Client: The target is an allene oxide cyclase barrel-like domain-containing protein from Streptomyces.

Target sequence: MQQLTRFPVTTGSVSQGDQVVVRSVLTDEAGNTVGETHGTCTTTRGIIQPGDEEAEQCLVTYTLPGGQITVQGMYFNYLDQGPFDNAITGGTGEYKKARGWVHSDTIRTTPPVKRRFTIHLV

Starting minibinder: MTLDRDPARNTITIYMPGQVYYELIDAFGQILEIINTEGLTEEEFEELKRERADRGVFRPFPPF

The two are predicted to dock like this:
């Protein structure tokens, strides 16, 4: 399950300053629910002419058994961008000393799209 | 619930299945349609893409 609300600067376009708010369910490999993402993204590079690529800056909180992990970084149109890494900025509870990065990749590109997050703790 | 941990690499692996919102984007960045693909088969989605191939490209959003 996913909840999503988009707040465009200009209705109907991909513009610098657009906001998106999202909540997504997280599972283990077997499909059992283990947590959620809660996040927001702001478009920092919009599309003005053919060939332009959208870029977003996102703040994401993983709510997991044992606590939270916060992550920040750039997200791109991920069908065209492949895997990417974002920095762990902190955590709570079991994760109170968390440092590292989250590697994300798309393992199924057709609906339902499935992403894998590998949280690397240093 | 038990997380998938790898102590040797100090990693946790989790999945986000079921990203179901797609937007149809033209070359000028106009969002022509936003669709919820929940319940669609792969074949049904490919048909939707084929029907709209002259107008733009579907992409899922958000990236997380």
């Amino acid at each position: 399950m996913q909840q999503l609300t988009r707040f465009p600067v200009t209705t109907g376009s991909v513009s610098q300053g657009d906001q998106v708010v999202v909540r997504s369910v997280l599972t283990d490999e077997a499909g059992n629910t283990v947590g959620e993402t809660h996040g927001t993204c702001t478009t920092t590079r919009g599309i003005i002419q053919p060939g332009d690529e959208e870029a977003e800056q996102c703040l994401v909180t993983y709510t997991l058994p044992g606590g939270q992990i916060t992550v920040q970084g750039m997200y791109f149109n991920y069908l065209d961008q492949g895997p990417f890494d974002n920095a762990i900025t902190g955590g709570t509870g079991e994760y109170k000393k968390a440092r590292g990065w989250v590697h994300s990749d798309t393992i199924r590109t057709t609906p339902p799209v499935k992403r894998r997050f590998t949280i690397h703790l240093v | 619930m038990t997380l998938d941990r790898d102590p040797a690499r100090n990693t946790i692996t989790i999945y986000m299945p079921g990203q179901v919102y797609y937007e149809l984007i033209d070359a000028f960045g106009q969002i022509l349609e936003i669709i919820n693909t929940e319940g669609l088969t792969e074949e049904e989605f490919e048909e939707l893409k084929r029907e709209r191939a002259d107008r733009g490209v579907f992409r899922p959003f958000p990236p997380f």

Consultant: Every structure and every effect on binding here is computed rather than measured.

Client: Does the R5→N mutant hold onto the target as well as the starting design?

Consultant: Yes, it is predicted to hold about as well. Binder R5, in the opening loop, forms a salt bridge with target E94 and a hydrogen bond with Y95. The shorter, neutral asparagine keeps neither, so these links seem dispensable here. The starting design remains the current lead.

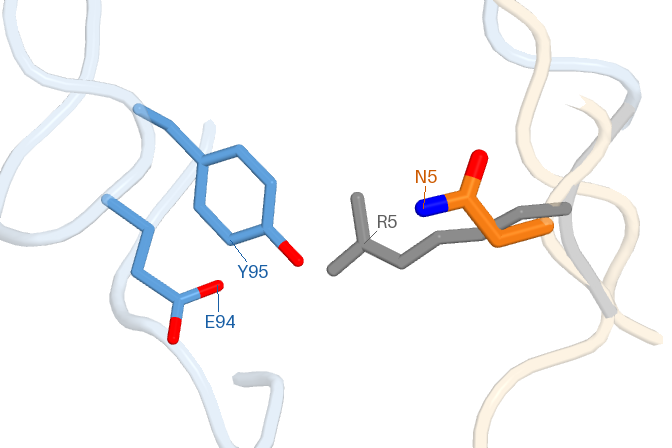
R5→N beside target E94 and Y95, with the old side chain gray, the new one orange and target residues blue, as in all close-ups. These views use one predicted model apiece and draw its polar contacts as dashes; the text follows the consensus of the predictions, so the two can differ.

Client: Would T13→H with P63→Y mature affinity?

Consultant: No, predicted affinity stays flat. In the binder's first strand, histidine trades threonine's packing on target R116 for packing and a hydrogen bond with T118. In the tail, tyrosine lies against target V22, giving up proline's contacts with Y75 and Y78 and the backbone hydrogen bond to R115. Gains and losses may cancel, and neither replacement is kept.

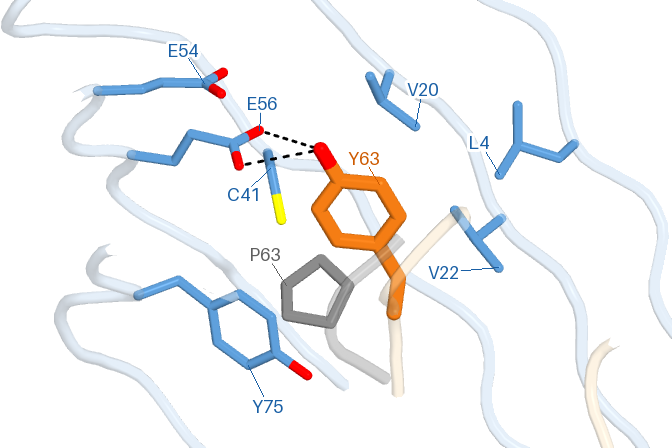
P63→Y near target V20, V22 and Y75.

Client: Does the I12→Q, F64→R mutant bind more tightly than the current lead?

Consultant: No, predicted binding is weaker, with no reliable placement on the target. In the current lead, first-strand I12 packs against target Y95 and I119, while terminal F64 nestles among V22, G39, C41, C58 and V60. Polar or charged groups probably suit these largely nonpolar sites poorly, though either replacement could be responsible.

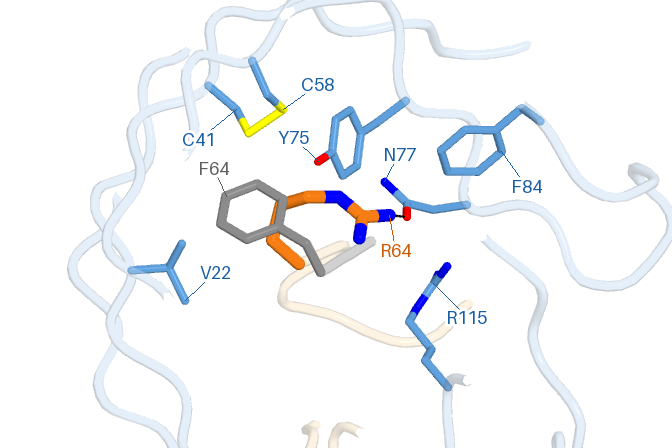
F64→R among target V22, C41, C58 and Y75.

Client: Is V20→P with V57→R an upgrade?

Consultant: Yes, a predicted upgrade, and this mutant becomes the current lead. Binder loop position 20 goes from grazing target Q2 to having no lasting contact. In the fourth strand, V57 has no stable partner, whereas arginine forms salt bridges with target E53 and D80 and rests against Y78. A long, positive side chain reaching that acidic pair is the likelier explanation, although proline may help by stiffening its loop.

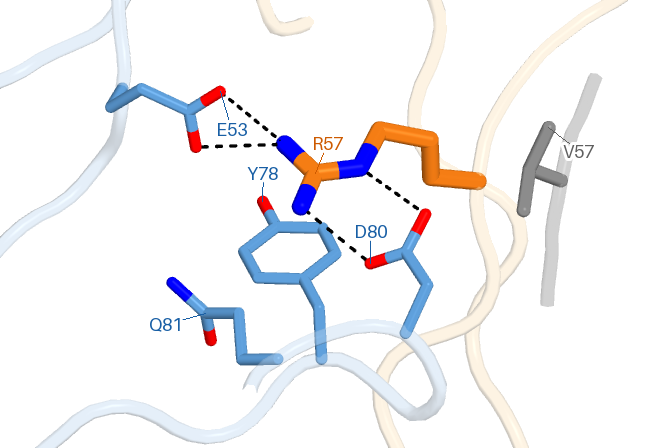
V57→R near target E53, Y78 and D80.

Client: Is the N10→M, R57→N mutant a tighter or looser binder?

Consultant: Looser, as modelled, so it is set aside. At the start of the binder's first strand, methionine preserves packing and backbone pairing with target L121 but loses asparagine's additional hydrogen bond. N57 loses both salt bridges and the contact with target Y78. That fits a need for arginine, without separating the two replacements.

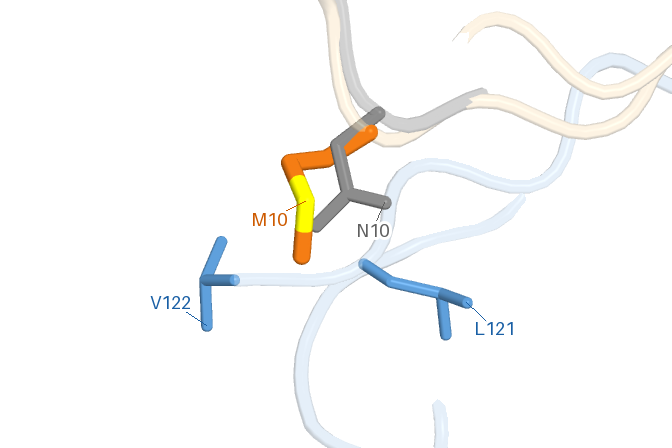
N10→M beside target L121 and V122.

Client: With T2→S and P60→L, does the binder hold on as well as before?

Consultant: Yes, and the prediction is even better, so both join the current lead. Either residue at binder position 2 only brushes target V34. In the fourth strand, P60 packs against target Y78, L79 and V113; leucine keeps the L79 contact and adds a backbone hydrogen bond with N77. Proline lacks a backbone NH, so replacing it plausibly improves strand pairing, though P60→L is not tested alone.

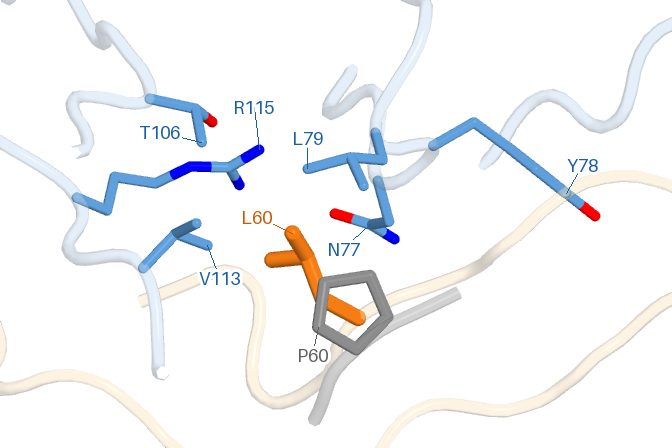
P60→L near target N77, Y78, L79 and V113.

Client: Would F28→N count as affinity-maturing?

Consultant: No, computed affinity is about level, and F28 stays. This binder loop residue lies against target Q49 and P50, while asparagine only skims the stretch from I47 to P50. The ring's packing apparently contributes little.

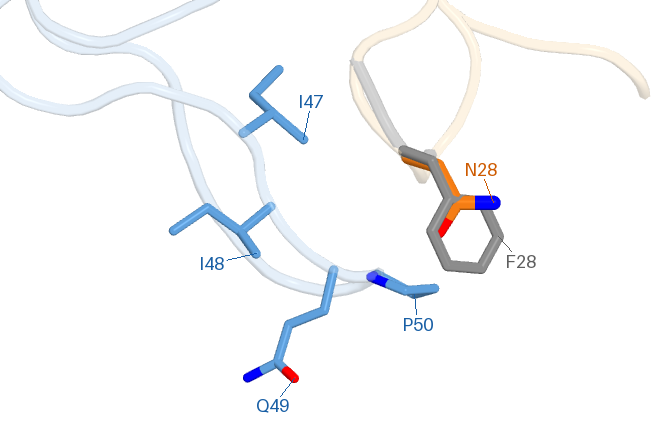
F28→N beside target I47, I48, Q49 and P50.

Client: Does L3→V with Q30→E bind more tightly than the current lead?

Consultant: No, binding is expected to weaken, so both are dropped. In the opening loop, valine still touches target V34 and P65, and in a later loop glutamate retains glutamine's hydrogen bond to target S13. Binder R5 loses its links to target E94 and Y95, but R5→N tolerates that loss, so the contacts leave this result unexplained.

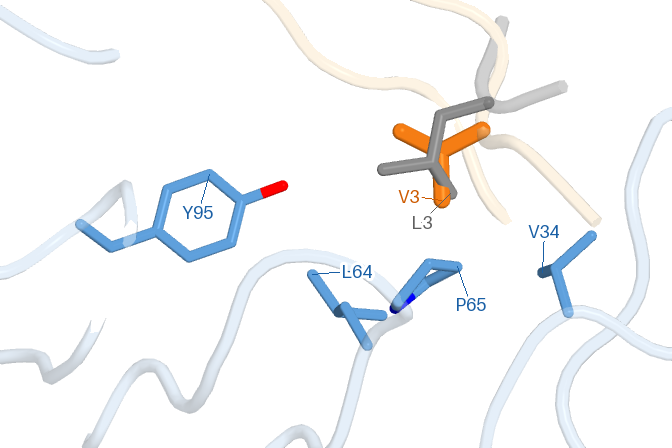
L3→V near target V34, L64 and P65.

Client: Is Y22→Q with R57→Y an upgrade?

Consultant: No, it is a predicted downgrade. In the binder's second strand, Y22 packs against target V113, which glutamine hardly reaches. Y57 contacts target I47 and Y78 and hydrogen-bonds to E54, but gives up the salt bridges with E53 and D80. Those new contacts seem not to make up for the lost charge pairing and aromatic packing. Y22 and R57 stay.

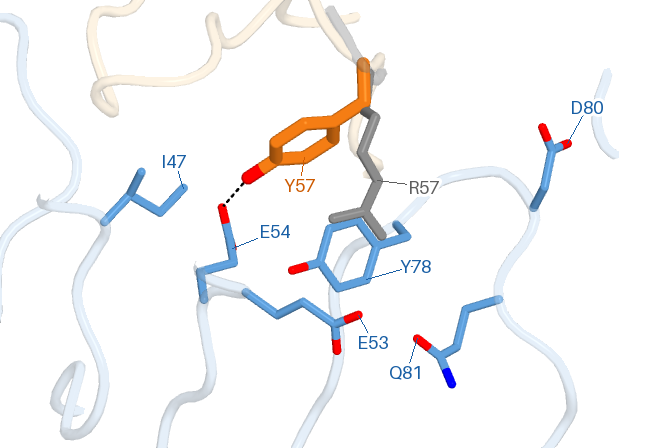
R57→Y among target I47, E53, E54, Y78 and D80.

Client: Is F28→N with D54→E tighter or looser than the current lead?

Consultant: Neither; modelled affinity roughly matches it. N28 again loosens the packing against target Q49 and P50. Binder position 54, in the helix, has no persistent target contact with either acid. Since F28→N alone is neutral, D54→E appears neutral too. Neither is adopted.

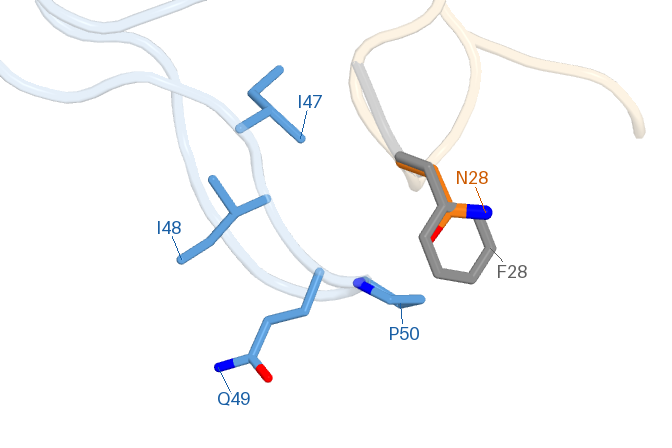
F28→N near target I47, Q49 and P50.

Client: Does the E42→A mutant hold on as well as before?

Consultant: Yes, about equally in the prediction. In the current lead, this helix glutamate has no firm target contact, and alanine just grazes target T110, so there seems little to lose or gain. E42 is retained.

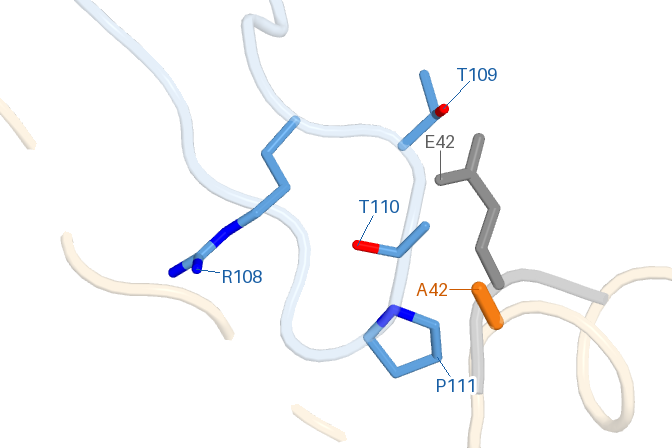
E42→A near target R108, T110 and P111.

Client: Would M1→L with F28→Y mature affinity?

Consultant: No, predicted affinity hardly moves, and the current lead stands. Binder M1 only brushes target P65, and leucine finds no lasting partner. Y28 packs against target Q49 and P50 just as phenylalanine does, with no evident use for its hydroxyl.

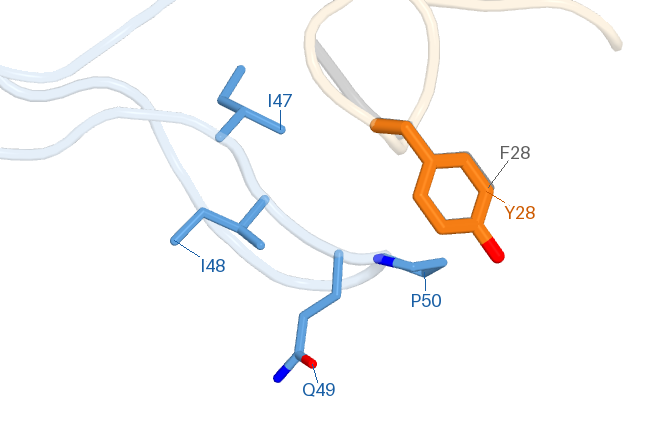
F28→Y beside target Q49 and P50.

Client: Does Q30→E with I31→V bind more tightly?

Consultant: No, computed binding is essentially unchanged, so neither is kept. Both binder loop residues preserve their contacts: E30 hydrogen-bonds to target S13, and V31 packs and pairs backbones with G12. Tolerance of Q30→E here points toward L3→V as the earlier liability, though it does not isolate it.

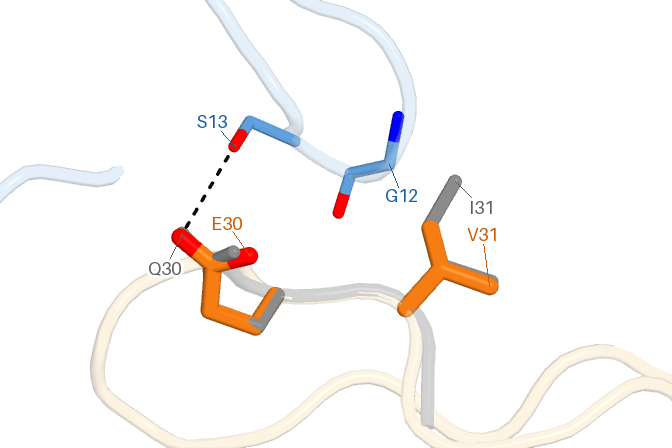
Q30→E and I31→V beside target G12 and S13.

Client: Is L3→I with E23→S an upgrade?

Consultant: No, the prediction is a downgrade, and both are discarded. Isoleucine keeps leucine's contacts with target V34 and P65, but serine, in the second strand, loses E23's salt bridge with target R6. That loss could explain the result. So could branching close to the backbone at binder position 3, which isoleucine shares with valine.

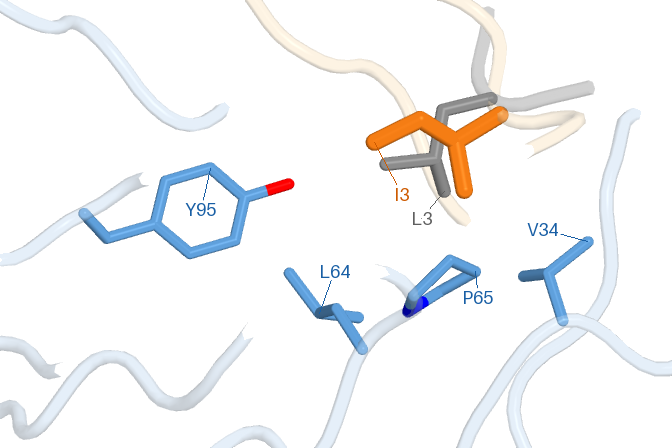
L3→I near target V34, L64 and P65.

Client: Is the G18→L, R59→N mutant tighter or looser?

Consultant: Looser in the model, and the binder shifts on the target. Loop residue G18 only skims target V113, whereas leucine packs against it and makes a backbone hydrogen bond. In the fourth strand, N59 loses arginine's salt bridge with target E54 and its packing on N77 and Y78. Arginine may be worth keeping despite the nearby positive charge of target R6, although leucine could also force the shift. The current lead is unchanged.

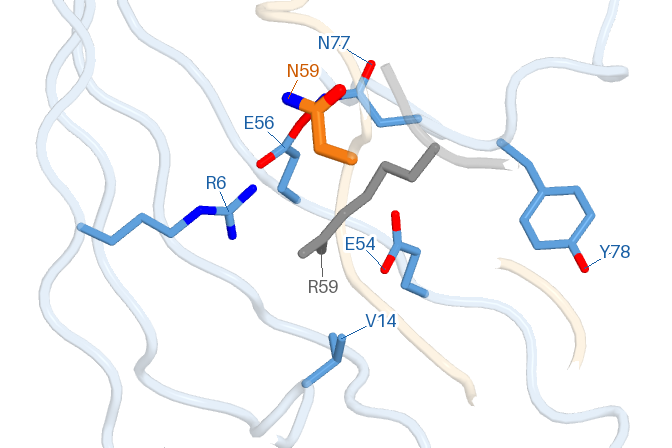
R59→N near target R6, E54, N77 and Y78.

Client: Does M16→I hold on as well as before?

Consultant: No, it is expected to hold less well, so M16 stays. In the first strand, methionine packs against target S24, R115 and F117. Isoleucine keeps S24, F117 and the backbone pairing with R115, but no longer packs against R115. The longer, flexible side chain probably fits this site better than a branched one.

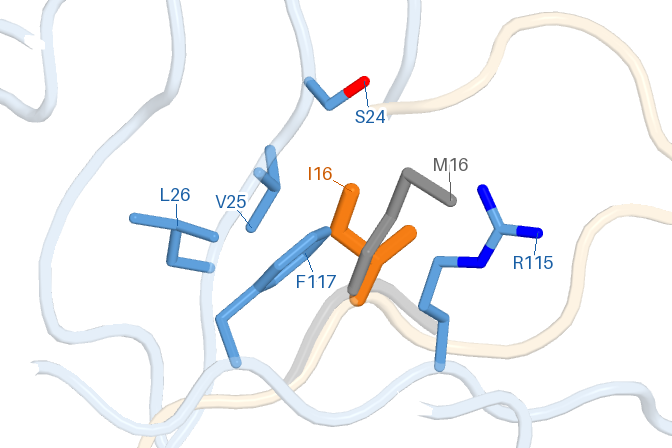
M16→I among target S24, R115 and F117.

Client: Would P63→F be affinity-maturing?

Consultant: Yes, it is predicted to mature affinity, and it joins the current lead. In the binder's tail, phenylalanine trades proline's contact with target Y75 for packing against V113 and R115, while keeping the backbone hydrogen bond to R115. The ring likely gains by covering their nonpolar surfaces. Tyrosine here, tried alongside T13→H on the starting design, sits differently and loses that bond, so aromatic character alone may not suffice.

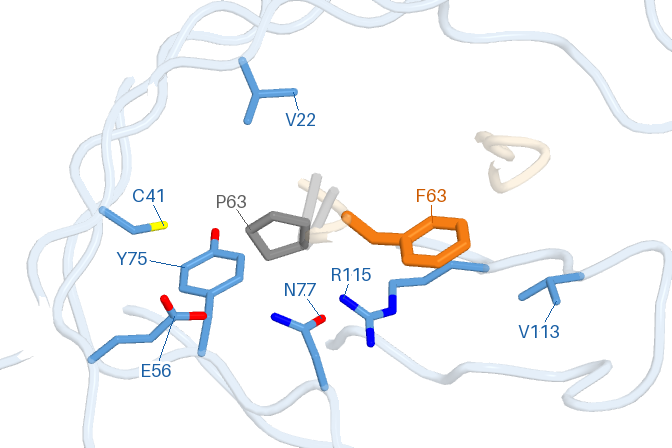
P63→F near target Y75, V113 and R115.

Client: Which design is best overall?

Consultant: That last mutant, which carries T2→S, V20→P, V57→R, P60→L and P63→F. Its predicted binding is far better than the starting design's, and its interface is modelled with confidence.

Final sequence: MSLDRDPARNTITIYMPGQPYYELIDAFGQILEIINTEGLTEEEFEELKRERADRGRFRLFPFF

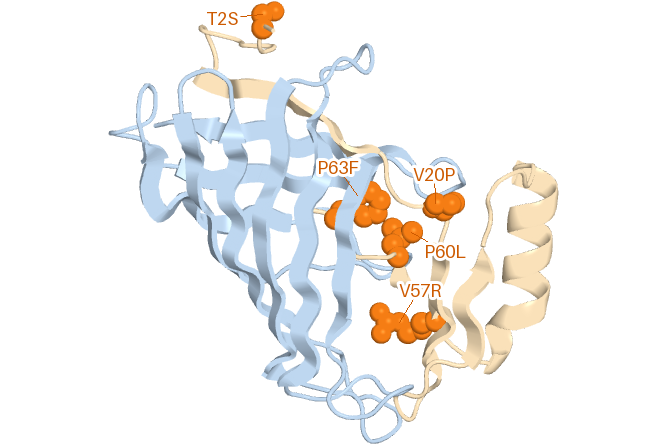
The whole final complex, with the target pale blue, the binder pale orange and side chains that differ from the start as orange spheres.

Client: What does this target want from a binder?

Consultant: The predictions favor a first strand, binder residues 10 to 16, that pairs with the target's backbone from R115 to L121 and presents nonpolar I12, I14 and M16. They favor long, positive side chains in the fourth strand, R57 facing target E53 and D80 and R59 facing E54, followed by L60, whose backbone can pair with target N77. In the tail, they favor F63 against target V113 and R115, and F64 in the nonpolar site around V22, C41 and V60. Binder L3, Y22 and acidic E23 also look worth preserving, while positions 5, 28, 42 and 54 tolerate the replacements tried.

The predictions argue against isoleucine at binder position 16. With less certainty, because these replacements come in pairs, they also disfavor polar or charged residues at 12 and 64, valine or isoleucine at 3, and giving up arginine at 57 or 59.